The target is a pentatricopeptide repeat-containing protein from the PACMAD clade of grasses, possibly just one domain of it. The site centred on a helical patch near its N-terminus and the loop leading into it.

Target sequence: MLEKGARPNYKTWEILTTGYVQSGQMDKATDAMKKGLSLLKNCHWRPPLELVEAIAKHLEEQGSAKDAYRYTKVLRRLSLTSLPIYKSLLRAYINAAIVPPNILAMIAKDQIIMDEEMDRLIILAGKIDITCSSTPRPSQGMQKARFALSDSL

Starting design, a 74-residue minibinder: SETEEEAFLRLATVFASVAEVRERGGSPEDYRRLSESLSPDDREFVDLLLRALRAGKLTFATFQKRFISFMASR

Backbone model:
Amino acid sequence: MLEKGARPNYKTWEILTTGYVQSGQMDKATDAMKKGLSLLKNCHWRPPLELVEAIAKHLEEQGSAKDAYRYTKVLRRLSLTSLPIYKSLLRAYINAAIVPPNILAMIAKDQIIMDEEMDRLIILAGKIDITCSSTPRPSQGMQKARFALSDSL
Amino acid sequence: SETEEEAFLRLATVFASVAEVRERGGSPEDYRRLSESLSPDDREFVDLLLRALRAGKLTFATFQKRFISFMASR
């Protein structure tokens, strides 16, 4: 390594991340991306969006909704979010059967235009919430309660 | 011996140094120092790319693509 010219900088981490992605070493790609992102306060580097999205997809596939959420929050602070990133995040929550945080507010603040697939993912995520807040239906022997419920429709 | 992770980091760091040297219009000595920082196994191929880049036979975008493909194929 050259003494001063051999120090890692943002381009080093971009190329390293890209190399790890192309070789299929996604855990190492994730670590390299995090190091590159930590430098953004000190420079105007913007990683290729497809690279950012590949890491988001990897975190979705690892099954950790928490890690996917943390990554997305870092990306939001750096203005590096996109519709595919939010899809990956939402899929991570759906696959884990965990009620996601207020992702719609995040998407709206980022001014991201949703598509039909994202609308469907939001509906699926809403089913997790409904399942968690179950209210048993009355049995047949409670017909008085049924009439009261239908009046309240 | 050098681990795969150390080799990847060395190669990525050399690439970043090439980008810097090229941007400032570096001397033949700068490019020689970059070549000498490579392992003997990597130097043979990377020197071919560097010579082609300096001769104007490759764009920097093509140089980057081929460099990364070499890195990923190790």

The binder met this patch mainly through helices 1 and 4. All structures and binding effects here are model predictions, so experiments could tell a different story. Mutations always refer to the binder, and each round was built on and compared with the incumbent, the best design up to then.

## Round 1: E5D/A16G

In helix 1, E5 formed a salt bridge with target K28, and A16 rested against target K11 and T12. Mutating both was expected to enhance affinity greatly, making this the incumbent. D5 kept the bridge and added a hydrogen bond to target Y20, while the G16 backbone bonded to target N9. Shorter residues probably let the helix sit closer, though neither mutation was tested alone.

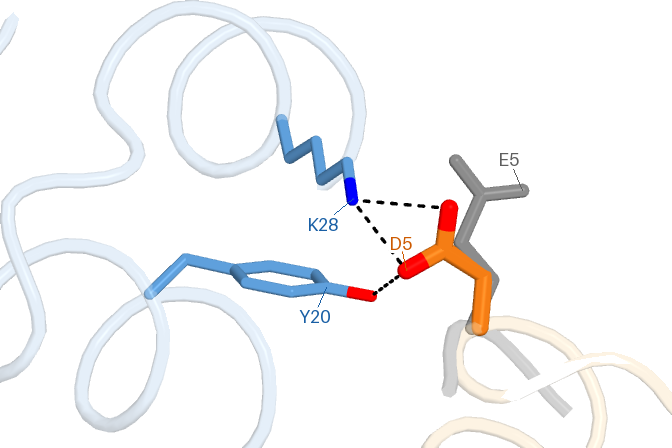
E5D beside target Y20 and K28, with the old side chain gray, the new one orange and target residues blue. Here and below, any dashes link polar atoms that lie close in one sampled model; some don't hold up in repeat predictions, and the text doesn't count them.

## Round 2: F8Y

F8, in helix 1, lay against target Y20. Adding a hydroxyl was expected to reduce affinity sharply. No reliable pose emerged, so contacts could not explain why.

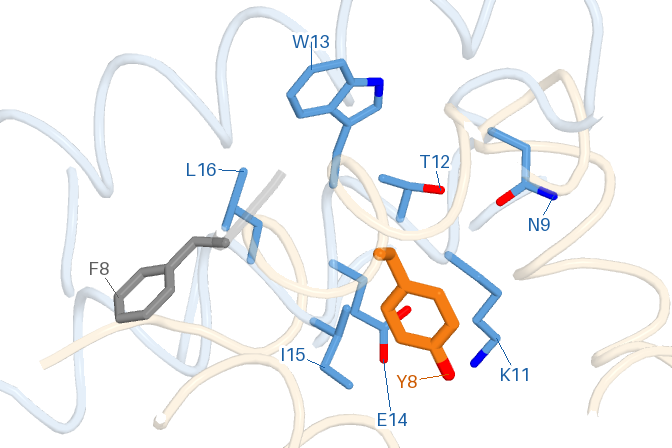
F8Y overlaid on the incumbent's pose, near target T12, W13, I15 and L16.

## Round 3: F8R/T13I/G16A/Q64R

F8 touched target Y20, T13 met the target's A6–P8 loop, G16 bonded to target N9, and Q64 in helix 4 contacted target I15. A large reduction in affinity was expected. The complex could not be modelled with confidence, but two arginines at nonpolar contacts may have been costly.

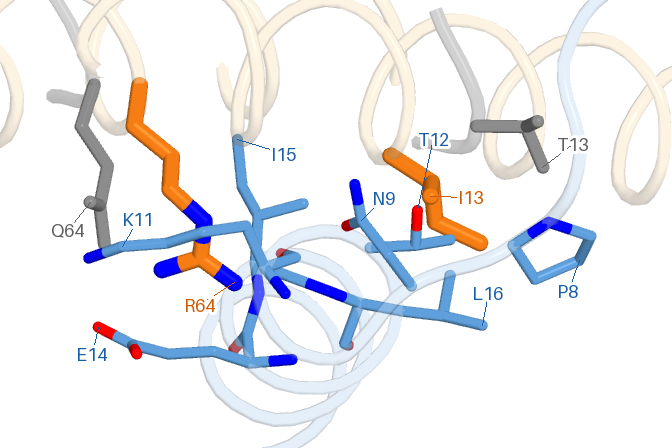
Q64R and T13I overlaid on the incumbent's pose, near target P8, T12, E14 and I15.

## Round 4: F8Y/G16A/S17R/V21I

Along helix 1, F8 contacted target Y20, G16 bonded to target N9, S17 grazed target A6 and N9, and V21 had no stable partner. Affinity was expected to fall steeply. Y8 met target L16 and Y20, and A16 returned to target K11 and T12, but the backbone bonds from binder positions 12 and 16 vanished. The restored methyl may have held the helix away.

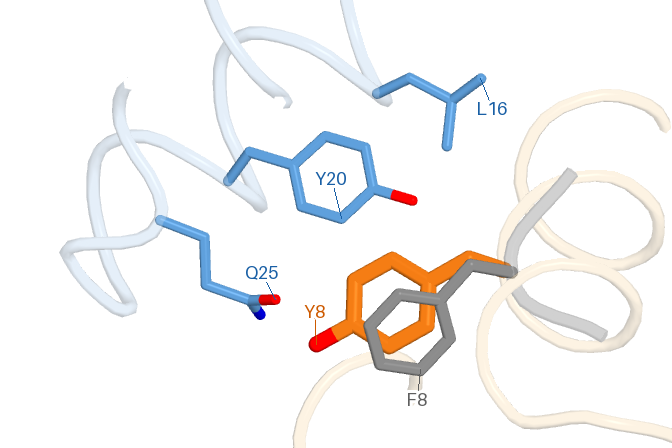
F8Y with target L16, Y20 and Q25.

## Round 5: A72M

A72, in helix 4, had no lasting target contact in the incumbent. Methionine was expected to enhance affinity and was carried forward. It reached target G19, and binder A12 regained contact with target I15. Glycine leaves an open spot on a helix surface, which the long, flexible side chain plausibly covered.

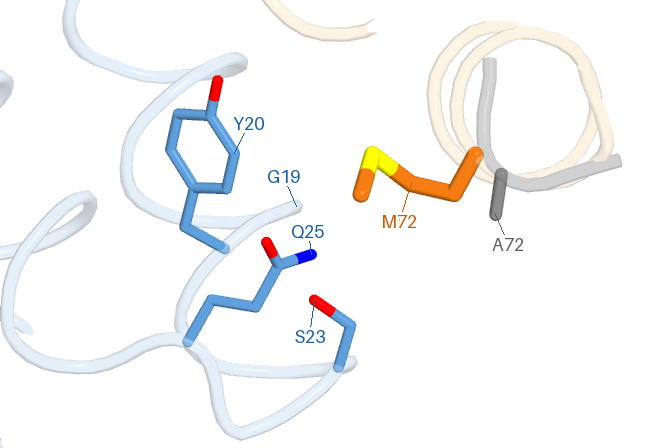
A72M with target G19, Y20, S23 and Q25.

## Round 6: S17G/E36D

S17 only brushed target A6 and N9, and E36 in helix 2 had no regular partner. Expected affinity was essentially unchanged, so the incumbent stayed. Both positions remained peripheral, and losing a hydrogen bond between binder Q64 and target E14 apparently mattered little.

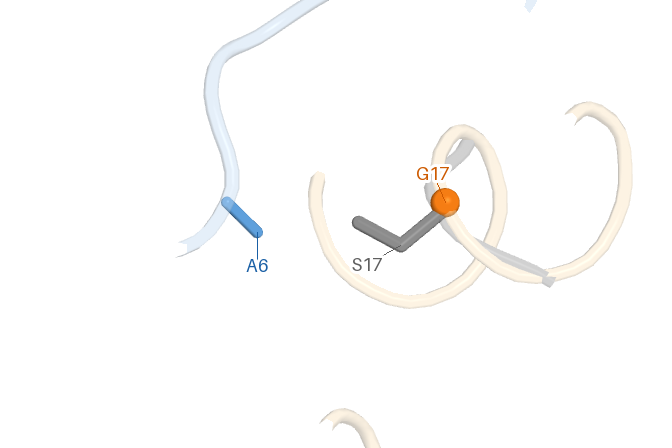
S17G near target A6.

## Round 7: L9F/E20L

In helix 1, L9 leaned on target W13 and E20 skimmed target N9. This pair was expected to reduce affinity. F9 touched target P8, W13 and L16, but binder A12 and T13 lost packing nearby. The larger ring may have gained its contacts at its neighbours' expense.

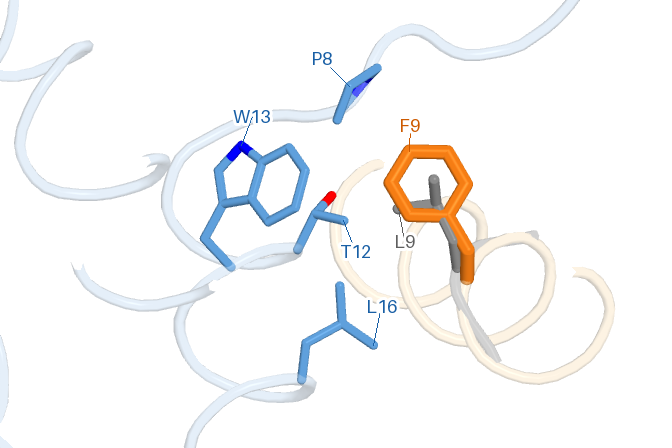
L9F among target P8, T12, W13 and L16.

## Round 8: F8Y/R22Y/E36D/R54A

F8 sat against target Y20, while R22, E36 and R54, in helices 1, 2 and 3, made no consistent target contact. Together the mutations were expected to enhance affinity, giving a new incumbent.

Y8 still met target Y20, and the other three stayed off the interface. The unmutated binder E23, however, now hydrogen-bonded to target H44 and W45 and packed against the latter. That anchor may explain the gain, though no single mutation can be credited. F8Y had fared badly in rounds 2 and 4, so its setting seemed to matter.

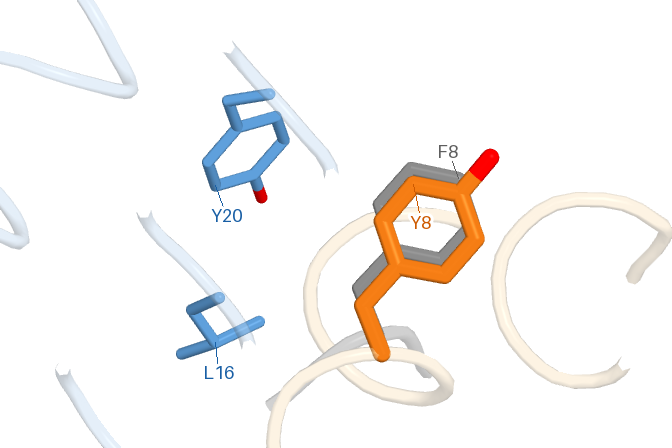
F8Y beside target L16 and Y20.

## Round 9: Y8I/L9M/E23M/M72N

These residues contacted target Y20, W13, the H44/W45 pair and G19, respectively. Replacing all four was expected to reduce affinity drastically. No dependable pose was found, although methionine could not have reproduced the carboxylate hydrogen bonds of E23.

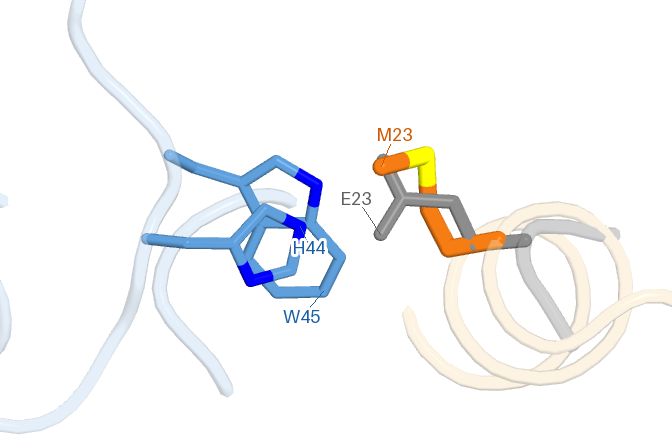
E23M overlaid on the incumbent's pose, with target H44 and W45.

## Round 10: D5F/A19Y/V21I/L34I

D5 held target Y20 and K28, A19 in helix 1 touched target K11, V21 had no steady contact, and L34 in helix 2 grazed target L2. Reduced affinity was expected. F5 moved to target W13 and Y19 met target Y10 and K11, while binder E4 took over the salt bridge. The new aromatic packing probably did not repay losing the Y20 bond and the E23 anchor.

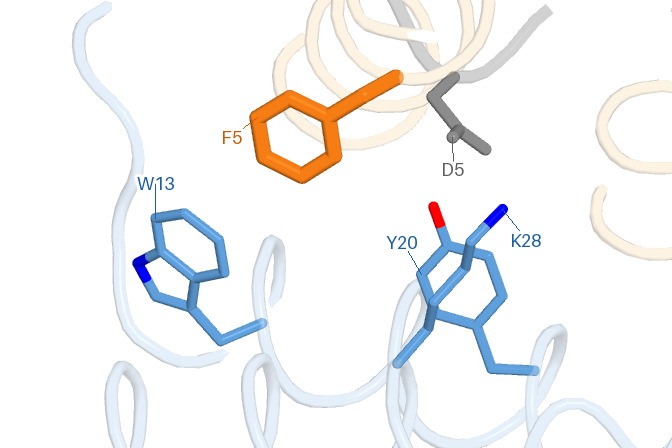
D5F with target W13, Y20 and K28.

## Round 11: L9K/A12R/F67Y/I68V

L9 touched target W13, and A12 nestled against target T12 and L16. In helix 4, F67 and I68 covered target I15, with I68 also reaching target T18. The set was expected to reduce affinity severely. The binder adopted a different pose, with R12 bonding to target G5 and N9, and K9 and Y67 disengaged. Long, charged side chains likely did not fit the snug nonpolar centre.

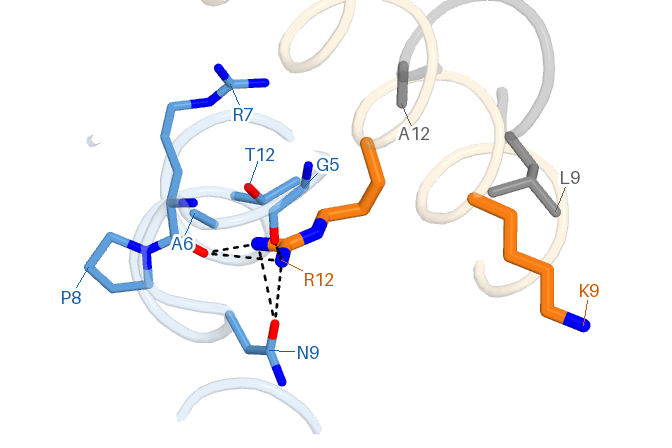
A12R and L9K near target G5, N9 and T12, with the old binder overlaid on the new pose.

## Round 12: Y8D

Y8 packed against target Y20. Aspartate was expected to reduce affinity. D8 hydrogen-bonded to that tyrosine, but the pose shifted and binder D5 lost its own bond to it. The two neighbouring acids may have competed for one partner.

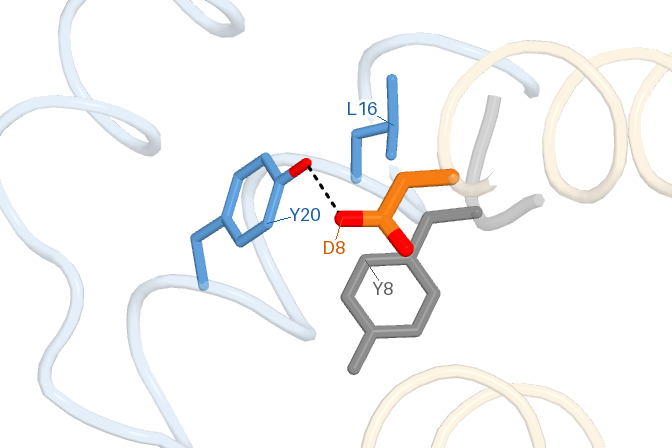
Y8D next to target L16 and Y20.

## Round 13: D5E/R24S

D5 linked target Y20 and K28, whereas R24 in helix 1 had no stable partner. Expected affinity went down. E5 kept only the salt bridge, and binder E23 left target H44 and W45 for target Y10. As in round 1, aspartate seemed the better length for engaging both partners, though R24S may have contributed.

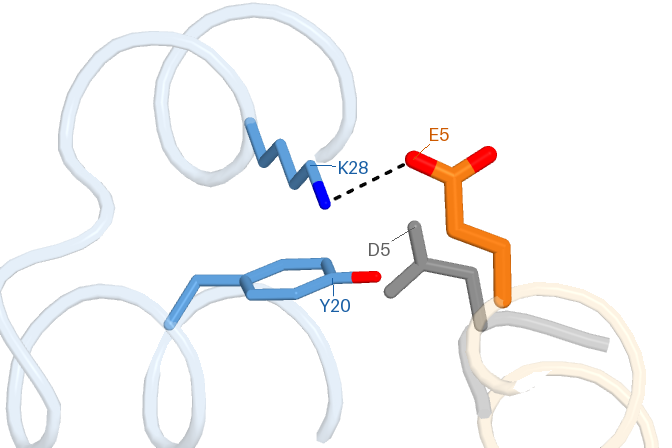
D5E facing target Y20 and K28.

## Round 14: T13N/A19Q

T13 lay on target A6 and R7, and A19 on target K11. The two amides were expected to reduce affinity. N13 bonded to target A6 and T12, and Q19 to target Y10, but binder A12 and E23 lost their hydrogen bonds. The new bonds apparently displaced more useful ones.

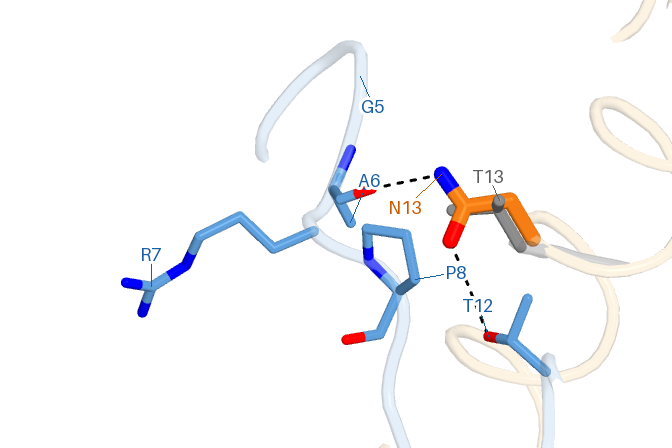
T13N among target A6, R7, P8 and T12.

## Round 15: D5E/Y8F/E23D/F67N

D5 engaged target Y20 and K28, Y8 touched target Y20, E23 held target H44 and W45, and F67 covered target I15. A major reduction in affinity was expected. F8 kept its contact, but E5 missed the Y20 bond, N67 disengaged, and D23 turned to target Y10 and K11. Aspartate may have been too short for the H44/W45 pair, one of several possible causes.

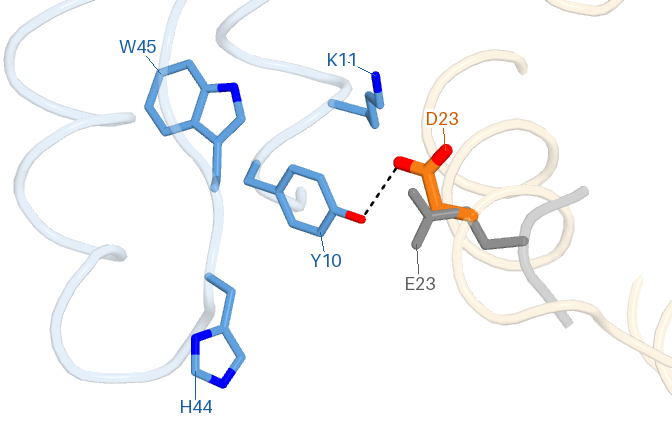
E23D with target Y10, K11, H44 and W45.

## Round 16: D5N/F15Y/D30K/R33Y

D5 bound target Y20 and K28, and F15 in helix 1 packed on target K11 and I15. D30 and R33, in helix 2, lacked steady contacts. This combination was expected to reduce affinity. Y15 kept both contacts, but neutral N5 retained only the Y20 bond, and the E23 anchor let go. The missing charge was a plausible contributor.

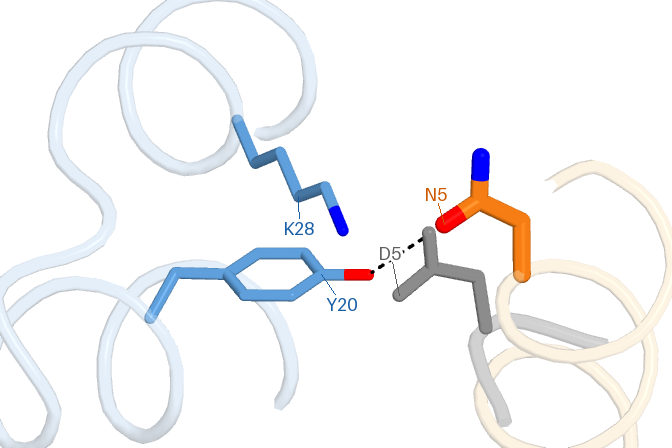
D5N beside target Y20 and K28.

## Round 17: L9F/V21I/R24S/M71Q

L9 touched target W13, M71 in helix 4 covered target I15 and L16, and V21 and R24 had no regular partners. Affinity was expected to drop substantially. F9 again spread across target P8, W13 and L16, while Q71 hardly reached target I15, and the A12 backbone bond and E23 anchor were lost. Crowding at position 9 and poorer nonpolar cover may both have hurt.

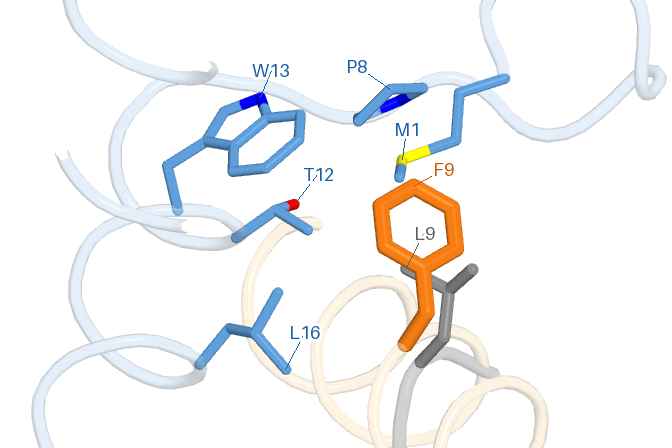
L9F with target M1, P8, T12, W13 and L16.

## What the predictions favor

The best design came from round 8 and carried E5D/F8Y/A16G/R22Y/E36D/R54A/A72M. Its interface was modelled confidently, and its expected affinity was far above that of the starting design.

Final sequence: SETEDEAYLRLATVFGSVAEVYERGGSPEDYRRLSDSLSPDDREFVDLLLRALAAGKLTFATFQKRFISFMMSR

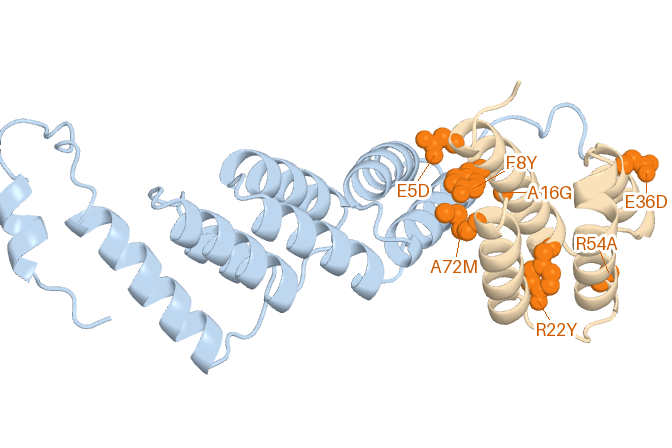
The final complex, with the target pale blue, the binder pale orange and side chains that differ from the start as orange spheres.

The predictions favor a close-fitting nonpolar centre. Small binder residues, A12 and G16, allow backbone bonds to target T12 and N9, with compact T13 and A19 alongside. Position 8 suits an aromatic ring against target Y20, although tyrosine's merit depended on context, and position 9 suits leucine against target W13. Binder F15, F67, I68 and M71 surround target I15, and M72 covers target G19.

At the edges they favor two acids of particular lengths: aspartate at position 5 for target Y20 and K28, and glutamate at position 23 for target H44 and W45. They disfavor added bulk at positions 9, 12 and 16, charged or amide side chains at the nonpolar contacts, and new contacts that cost an existing anchor. Most of these preferences were inferred from combined mutations, with only A72M, F8Y and Y8D tried alone.